Engineer: The binder covers a patch of strands and neighbouring loops on a lipocalin-like domain-containing protein from Rikenellaceae. It is an 85-residue minibinder.

The target sequence is: MRWKNLILMLAAIPALCPLQSCDATKEEALLNDLTEGYWREEQDENKLLVRFSGSESLFYYACSGPDKAGRYDAYYDTSIQSYTQYAIDVRNGRLCLLPDAWYDILVLNSTTLTLGTDDGETVKFIKVPAESVTVMSREEYLDKHPETFPEN

The starting design is: MAEKKKVLEVKFLLTDYDPEDPSKVKRKTYRLQFLIPDDQPVDEEILEKATREALRILRIHRLAKGPNVKLEVLSYRTRPVKERR

Predicted structure:
């Protein structure tokens, strides 16, 4: 009697899990790709690195690079920190980067984040691995990159 | 000792002029948030810093596109940081 009940319990559990686990696994993989490392704009004209952290935090770092070895120096001004939150709607494939600024996620993988704007433009970001970024103090950054902030 | 912070929320008006036709202009408001020290008054210096950071953010996200944009502070307020457990 107890042996038959144990067998029935084991057989039922595998049949109930597969479909929901696949959807959760896909969402988790997308969030891991989004939050790993840093993102730079493909054209790199603004000299910023973007970082998605945790479930909702979005940070912007001033940066210089890449150098010959593909490395970046970065700093985050603690006297006035951007405090921007992000929201991701995995089901509808949309990303909010600012209050009321929603984008279509056209590509999100371990190397590329491409967003579509409401007016049909695209914004492409390229992954910068965390090990390629050195976050330093403002003083260290200004000493190393004086031309970036001539008035400072 | 960690410095206590508050949120500065700033509502900006972006005016973005088409470089080929200045009579074509896009105006849109954006709310951005910043962390500042809890005892920091909101003065002209902090608002200028916030405006510069806001413009960089708006450009990287392709929300400010033209070479001659204007970003103006419409209003601002402060609030405590919402704590989590």
């Amino acid at each position: 009697m107890r042996w038959k009940n144990l067998i029935l319990m084991l057989a039922a559990i595998p049949a109930l899990c597969p479909l929901q686990s696949c959807d959760a696994t896909k969402e988790e993989a997308l969030l891991n790709d989004l939050t790993e490392g840093y993102w730079r704009e493909e054209q790199d004209e603004n000299k910023l690195l973007v970082r998605f952290s945790g479930s909702e935090s979005l940070f912007y770092y001033a940066c210089s690079g890449p150098d010959k070895a593909g490395r970046y120096d970065a700093y985050y001004d603690t006297s006035i920190q951007s405090y921007t939150q992000y929201a991701i709607d995995v089901r509808n494939g949309r990303l909010c980067l600012l209050p009321d600024a929603w984008y279509d996620i056209l590509v999100l993988n371990s190397t590329t984040l491409t967003l579509g704007t409401d007016d049909g433009e695209t914004v492409k970001f390229i992954k910068v691995p965390a090990e390629s970024v050195t976050v330093m103090s403002r003083e260290e950054y200004l000493d190393k990159h004086p031309e970036t902030f001539p008035e400072n | 000792m960690a410095e206590k912070k508050k949120v500065l929320e700033v509502k900006f008006l972006l005016t973005d002029y088409d470089p080929e036709d200045p009579s074509k202009v896009k105006r849109k408001t954006y709310r951005l948030q910043f962390l500042i020290p809890d005892d920091q008054p909101v003065d002209e210096e902090i608002l200028e810093k916030a405006t510069r950071e806001a413009l960089r953010i708006l450009r990287i996200h392709r929300l400010a596109k033209g070479p001659n944009v204007k970003l103006e502070v419409l209003s601002y307020r402060t609030r405590p940081v919402k704590e989590r457990r």

How do they meet?

Analyst: Every structure and outcome here is computed, not measured. The binder's second strand pairs backbone to backbone with the target's loop at Q81 and Y83. Its first helix lies against target L48, Y60, L97 and F125, and the loop that follows reaches the acidic target residues E41, D119 and E121.

Engineer: The first design changes binder residues K26→R and I57→L. Any binding benefit?

Analyst: None; the pair is a predicted liability. K26, on the second strand, starts with a salt bridge to target D119, and I57, on the helix, rests against target Y60. Both changes are conservative, yet the complex no longer has a reliable predicted arrangement, so I can't blame either individually. The start remains the running best.

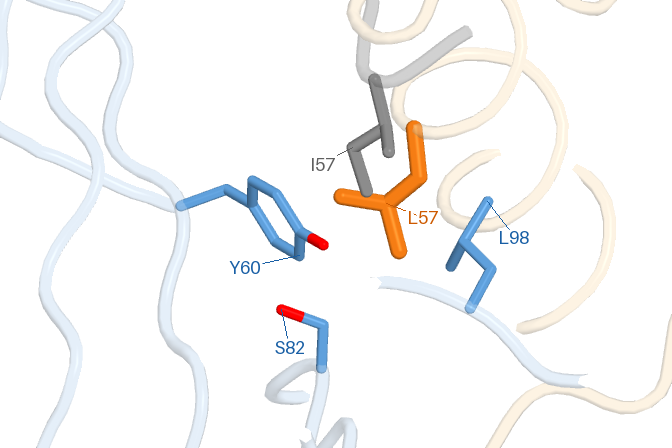
I57→L near target Y60, S82 and L98, with the old side chain gray, the new one orange and target residues blue. Dashes in these pictures mark polar contacts in a single prediction; the discussion ignores those that don't recur across predictions.

Engineer: Tell me whether F34→V with I60→Q gains or loses affinity.

Analyst: It loses predicted affinity and is dropped. Strand residue F34 covers target I80, Q81 and S82, while helix residue I60 sits among target E41, N46, L48 and F125. Shrinking one and making the other polar may weaken both patches, but the new placement is too uncertain to tell.

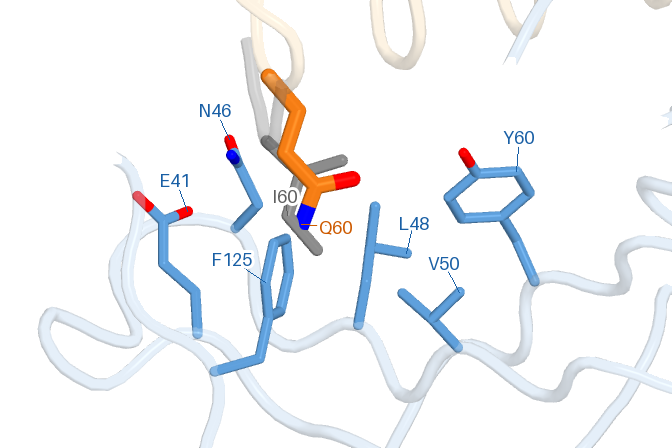
I60→Q among target E41, N46, L48, V50, Y60 and F125.

Engineer: Does F34→M with I57→F reduce affinity?

Analyst: Yes, predicted affinity seems to decrease, so neither is kept. The strand loses its ring against the target loop, and the helix gains one beside target Y60. Both positions stay hydrophobic, so shape may matter, though again there is no trustworthy arrangement to inspect.

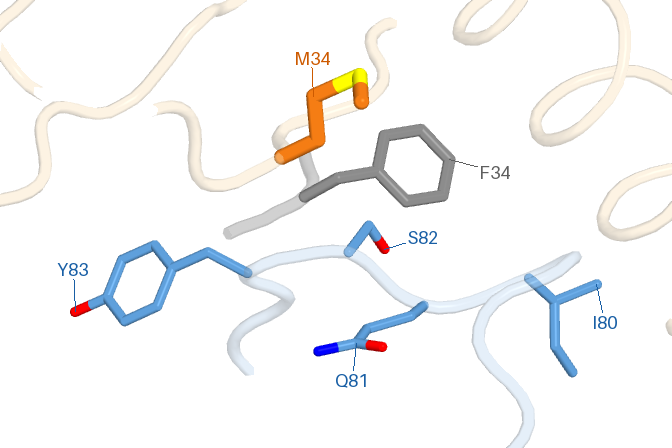
F34→M beside target I80, Q81, S82 and Y83.

Engineer: Should I60→M alone bind worse than the running best?

Analyst: No, it is expected to bind about the same. The flexible methionine keeps target L48 and F125 and reaches V50 and Y60, giving up E41 and N46. Elsewhere, binder L35 loses packing with target Q81, and binder R84 leaves target E56. The gains and losses may cancel, and the start stays.

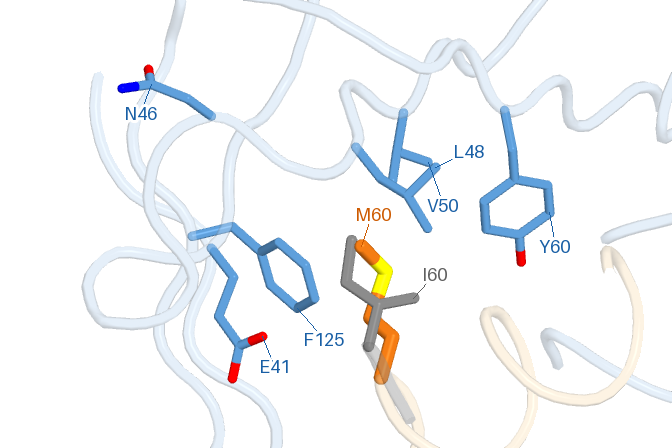
I60→M among target E41, N46, L48, V50, Y60 and F125.

Engineer: Does V81→E with R84→M improve binding, or is it a liability?

Analyst: Neither; the prediction is neutral. Both sit in the binder's tail. V81 only grazes target Y83, and glutamate finds no lasting partner. Position 84 trades its salt bridge with target E56 for contact with Y83, which binder V7 no longer touches. Neither change is carried forward.

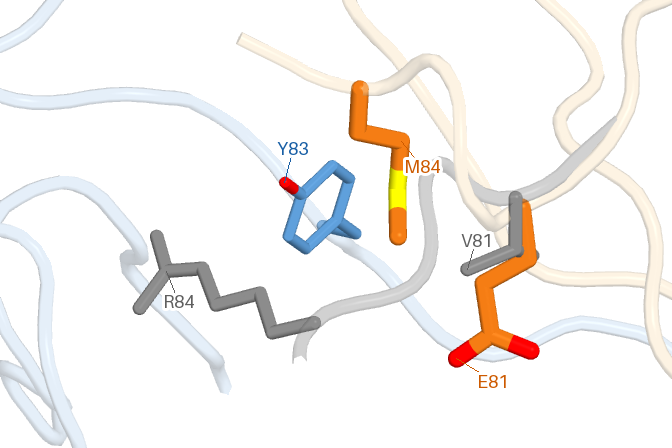
R84→M and V81→E near target Y83, with the old binder laid onto the new pose.

Engineer: Any benefit from R84→S?

Analyst: No predicted benefit, no harm. Short, uncharged serine gives up the salt bridge and hardly reaches target E56. That suggests the bridge contributes little, as is common for exposed charges near a chain's end. The running best is unchanged.

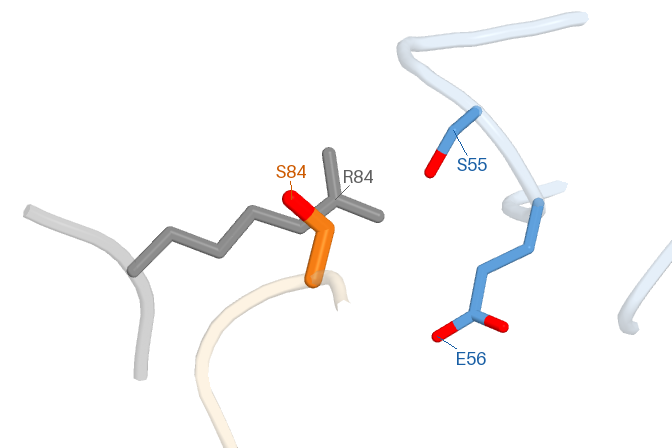
R84→S near target S55 and E56, with the old binder laid onto the new pose.

Engineer: Does V7→T with K65→N gain or lose affinity?

Analyst: It is predicted to lose affinity and is set aside. V7, on the first strand, leans against target Y83, and loop residue K65 forms salt bridges with target D119 and E121. Threonine adds polarity and asparagine removes the charge. Either could hurt, and the model cannot place this binder with confidence.

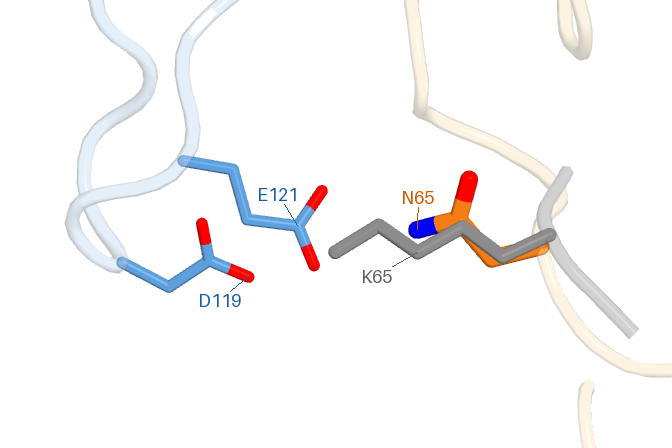
K65→N near target D119 and E121.

Engineer: Does K5→L with L63→I reduce affinity?

Analyst: No, computed affinity seems steady. On the first strand, leucine cannot make K5's hydrogen bond to the backbone of target T78. In the loop, isoleucine skims target L98, A101 and Y103, just as L63 does. Neither position looks decisive, and the start still stands.

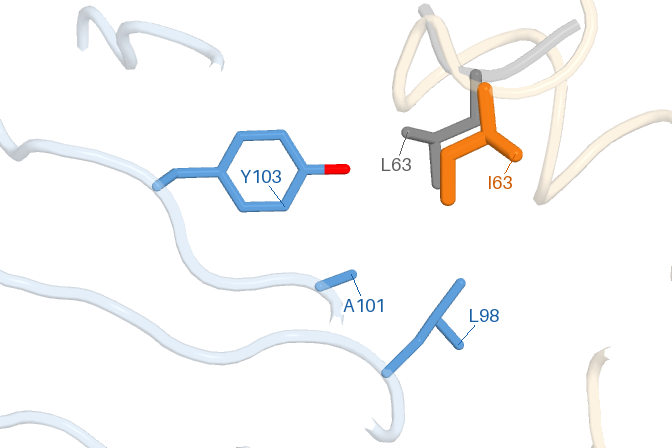
L63→I near target L98, A101 and Y103.

Engineer: Should Q33→F with P37→K, both on the second strand, bind worse than the running best?

Analyst: Yes, the prediction is worse, so both are discarded. F33 keeps the backbone pairing and packing with target Y83 and adds T84 and Q85. K37, like the proline, only brushes target S79, and binder R84 loses packing with target E56. These contacts don't explain the decline; touching more of the target is no guarantee.

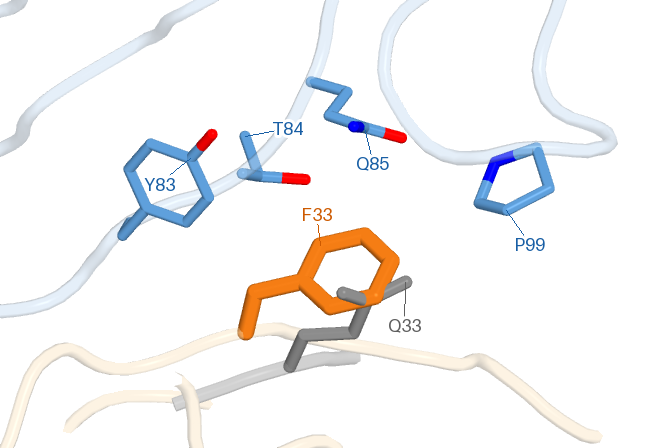
Q33→F near target Y83, T84, Q85 and P99.

Engineer: Does Q33→N with I60→M improve binding, or is it a liability?

Analyst: It improves predicted binding. The shorter N33 keeps glutamine's contacts with target Y83, and M60 lies against target L48, V50 and Y60. Binder R56 gains a hydrogen bond to the backbone of target N46 and binder L63 meets target A101, while K65 loses its bridge to target E121. Since I60→M alone is neutral, N33 seems to make the difference, at least alongside methionine, though its own contacts don't show why. This becomes the running best.

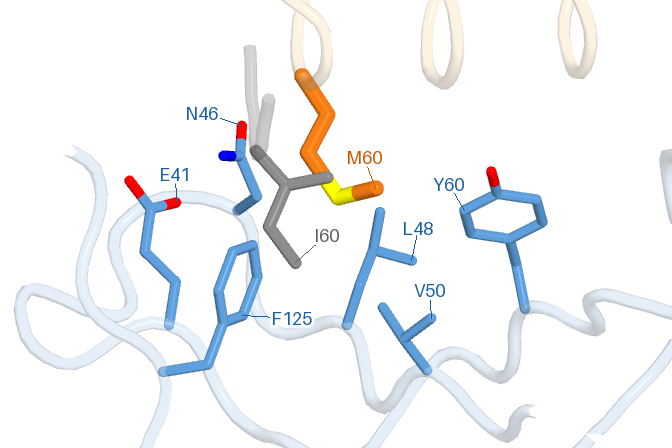
I60→M among target E41, N46, L48, V50, Y60 and F125.

Engineer: Any benefit from E53→M?

Analyst: Yes, a predicted benefit. On the helix, E53 makes only a glancing contact with target S82, whereas methionine settles against target L48. Replacing a poorly partnered charge with a nonpolar chain plausibly extends the hydrophobic patch that M60 occupies. M53 joins the running best.

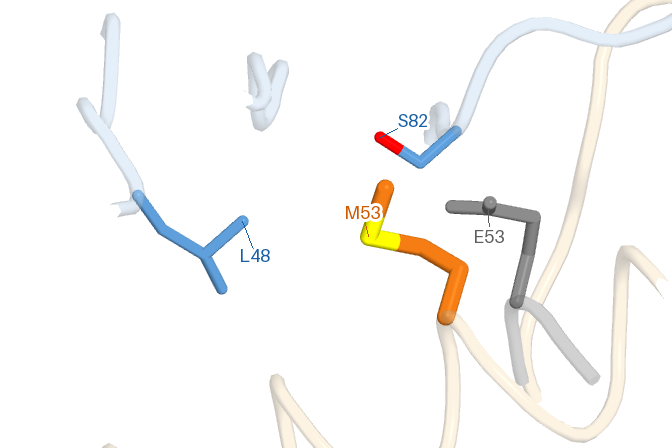
E53→M near target L48 and S82.

Engineer: Tell me whether L35→H with M53→Q gains or loses affinity.

Analyst: It loses a great deal of predicted affinity. On the strand, H35 keeps the pairing with target Q81 and contact with Y83, and adds F59. Q53 leaves target L48 and forms hydrogen bonds with I80 and S82. Those bonds may not repay the cost of stripping water from polar groups, but I can't divide the damage between the changes. L35 and M53 stay.

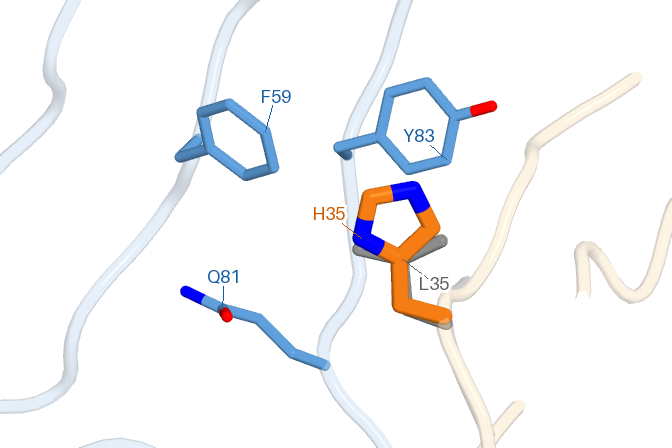
L35→H near target F59, Q81 and Y83.

Engineer: Does K5→R with F34→H reduce affinity?

Analyst: No, it seems steady in the prediction. Position 5 merely shifts a faint contact from target T78 to Q81. H34 loses target Q81 but still covers I80 and S82, and hydrogen-bonds to S82. Histidine preserves a flat ring, which may be what this loop needs. The running best keeps K5 and F34.

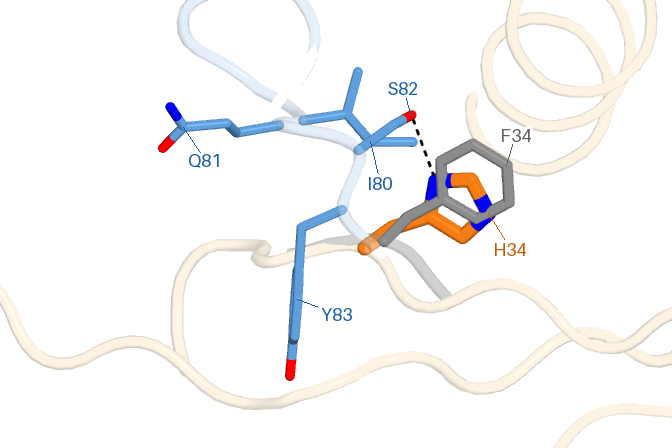
F34→H beside target I80, Q81, S82 and Y83.

Engineer: Should M60→F bind worse than the running best?

Analyst: Yes, it is expected to bind worse. The ring touches target L48, V50, Y60 and F125, as methionine does, and adds N46. But binder M53 now meets target I80, Q81 and S82, and binder F34 loses S82. I infer that the rigid ring is too bulky and disturbs the fit. Methionine stays.

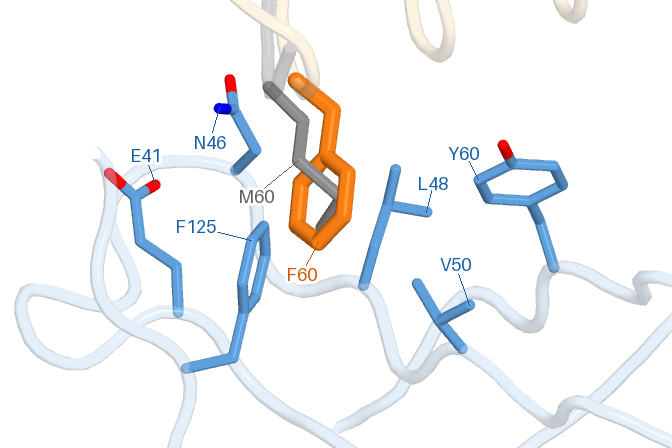
M60→F among target E41, N46, L48, V50, Y60 and F125.

Engineer: Does I46→L with H61→I, both on the helix, improve binding, or is it a liability?

Analyst: The modelled binding improves. L46 keeps target S79 and adds I80. I61 gives up histidine's packing and hydrogen bond with target Y60, but retains L97 and the backbone bond to Y103, and adds L98. Both bring nonpolar side chains against nonpolar partners, so either could be responsible. Binder R62 also gains target T117. This is the new running best.

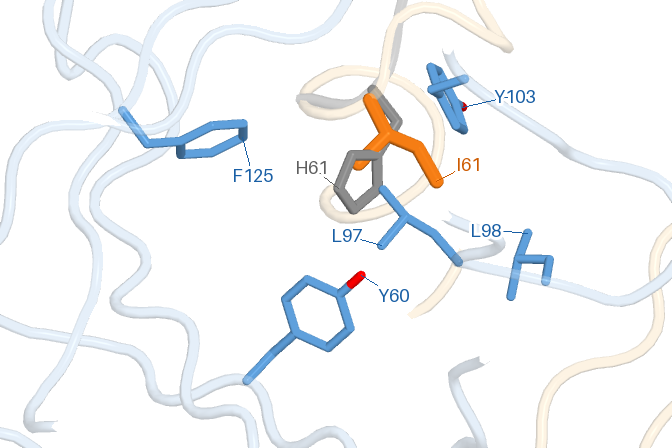
H61→I among target Y60, L97, L98, Y103 and F125.

Engineer: Any benefit from R62→I?

Analyst: Neither benefit nor harm is predicted. This loop position loses its salt bridge with target E41 and its packing with T117 and V123, and isoleucine only skims L98 and Y103. Neighbouring binder L63 picks up target E121 and V123, which may compensate. R62 is retained.

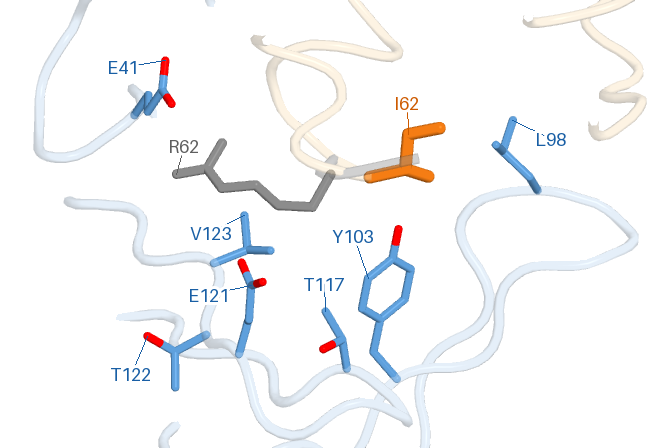
R62→I near target E41, L98, Y103, T117, E121 and V123.

Engineer: Which design is best overall?

Analyst: The one carrying Q33→N, I46→L, E53→M, I60→M and H61→I. It is predicted to bind far better than the start, with a confidently modelled interface.

Its sequence is: MAEKKKVLEVKFLLTDYDPEDPSKVKRKTYRLNFLIPDDQPVDEELLEKATRMALRILRMIRLAKGPNVKLEVLSYRTRPVKERR

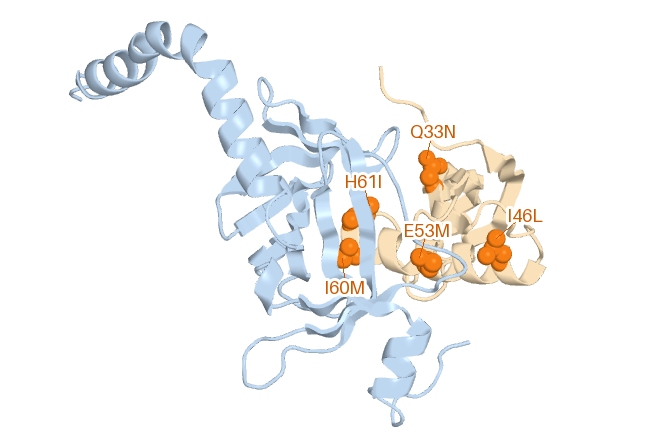
The whole final complex, with the target pale blue, the binder pale orange and side chains that differ from the start as orange spheres.

Engineer: What does this target want from a binder?

Analyst: The predictions favor a strand paired with target Q81 and Y83, carrying a small amide at binder position 33, a ring at 34 and leucine at 35. Beside it they favor a nonpolar helix face: leucine at 46 against target I80, methionines at 53 and 60 around target L48, isoleucine at 57 against target Y60, and isoleucine at 61 against target L97 and L98. Several of these preferences rest on paired changes, as does the case for keeping binder V7, K26 and K65.

The charges at binder positions 5, 62 and 84 look replaceable. The predictions argue against a bulky ring at 60, against making 35 and 53 polar together, and against assuming that extra contacts or hydrogen bonds mean a better fit.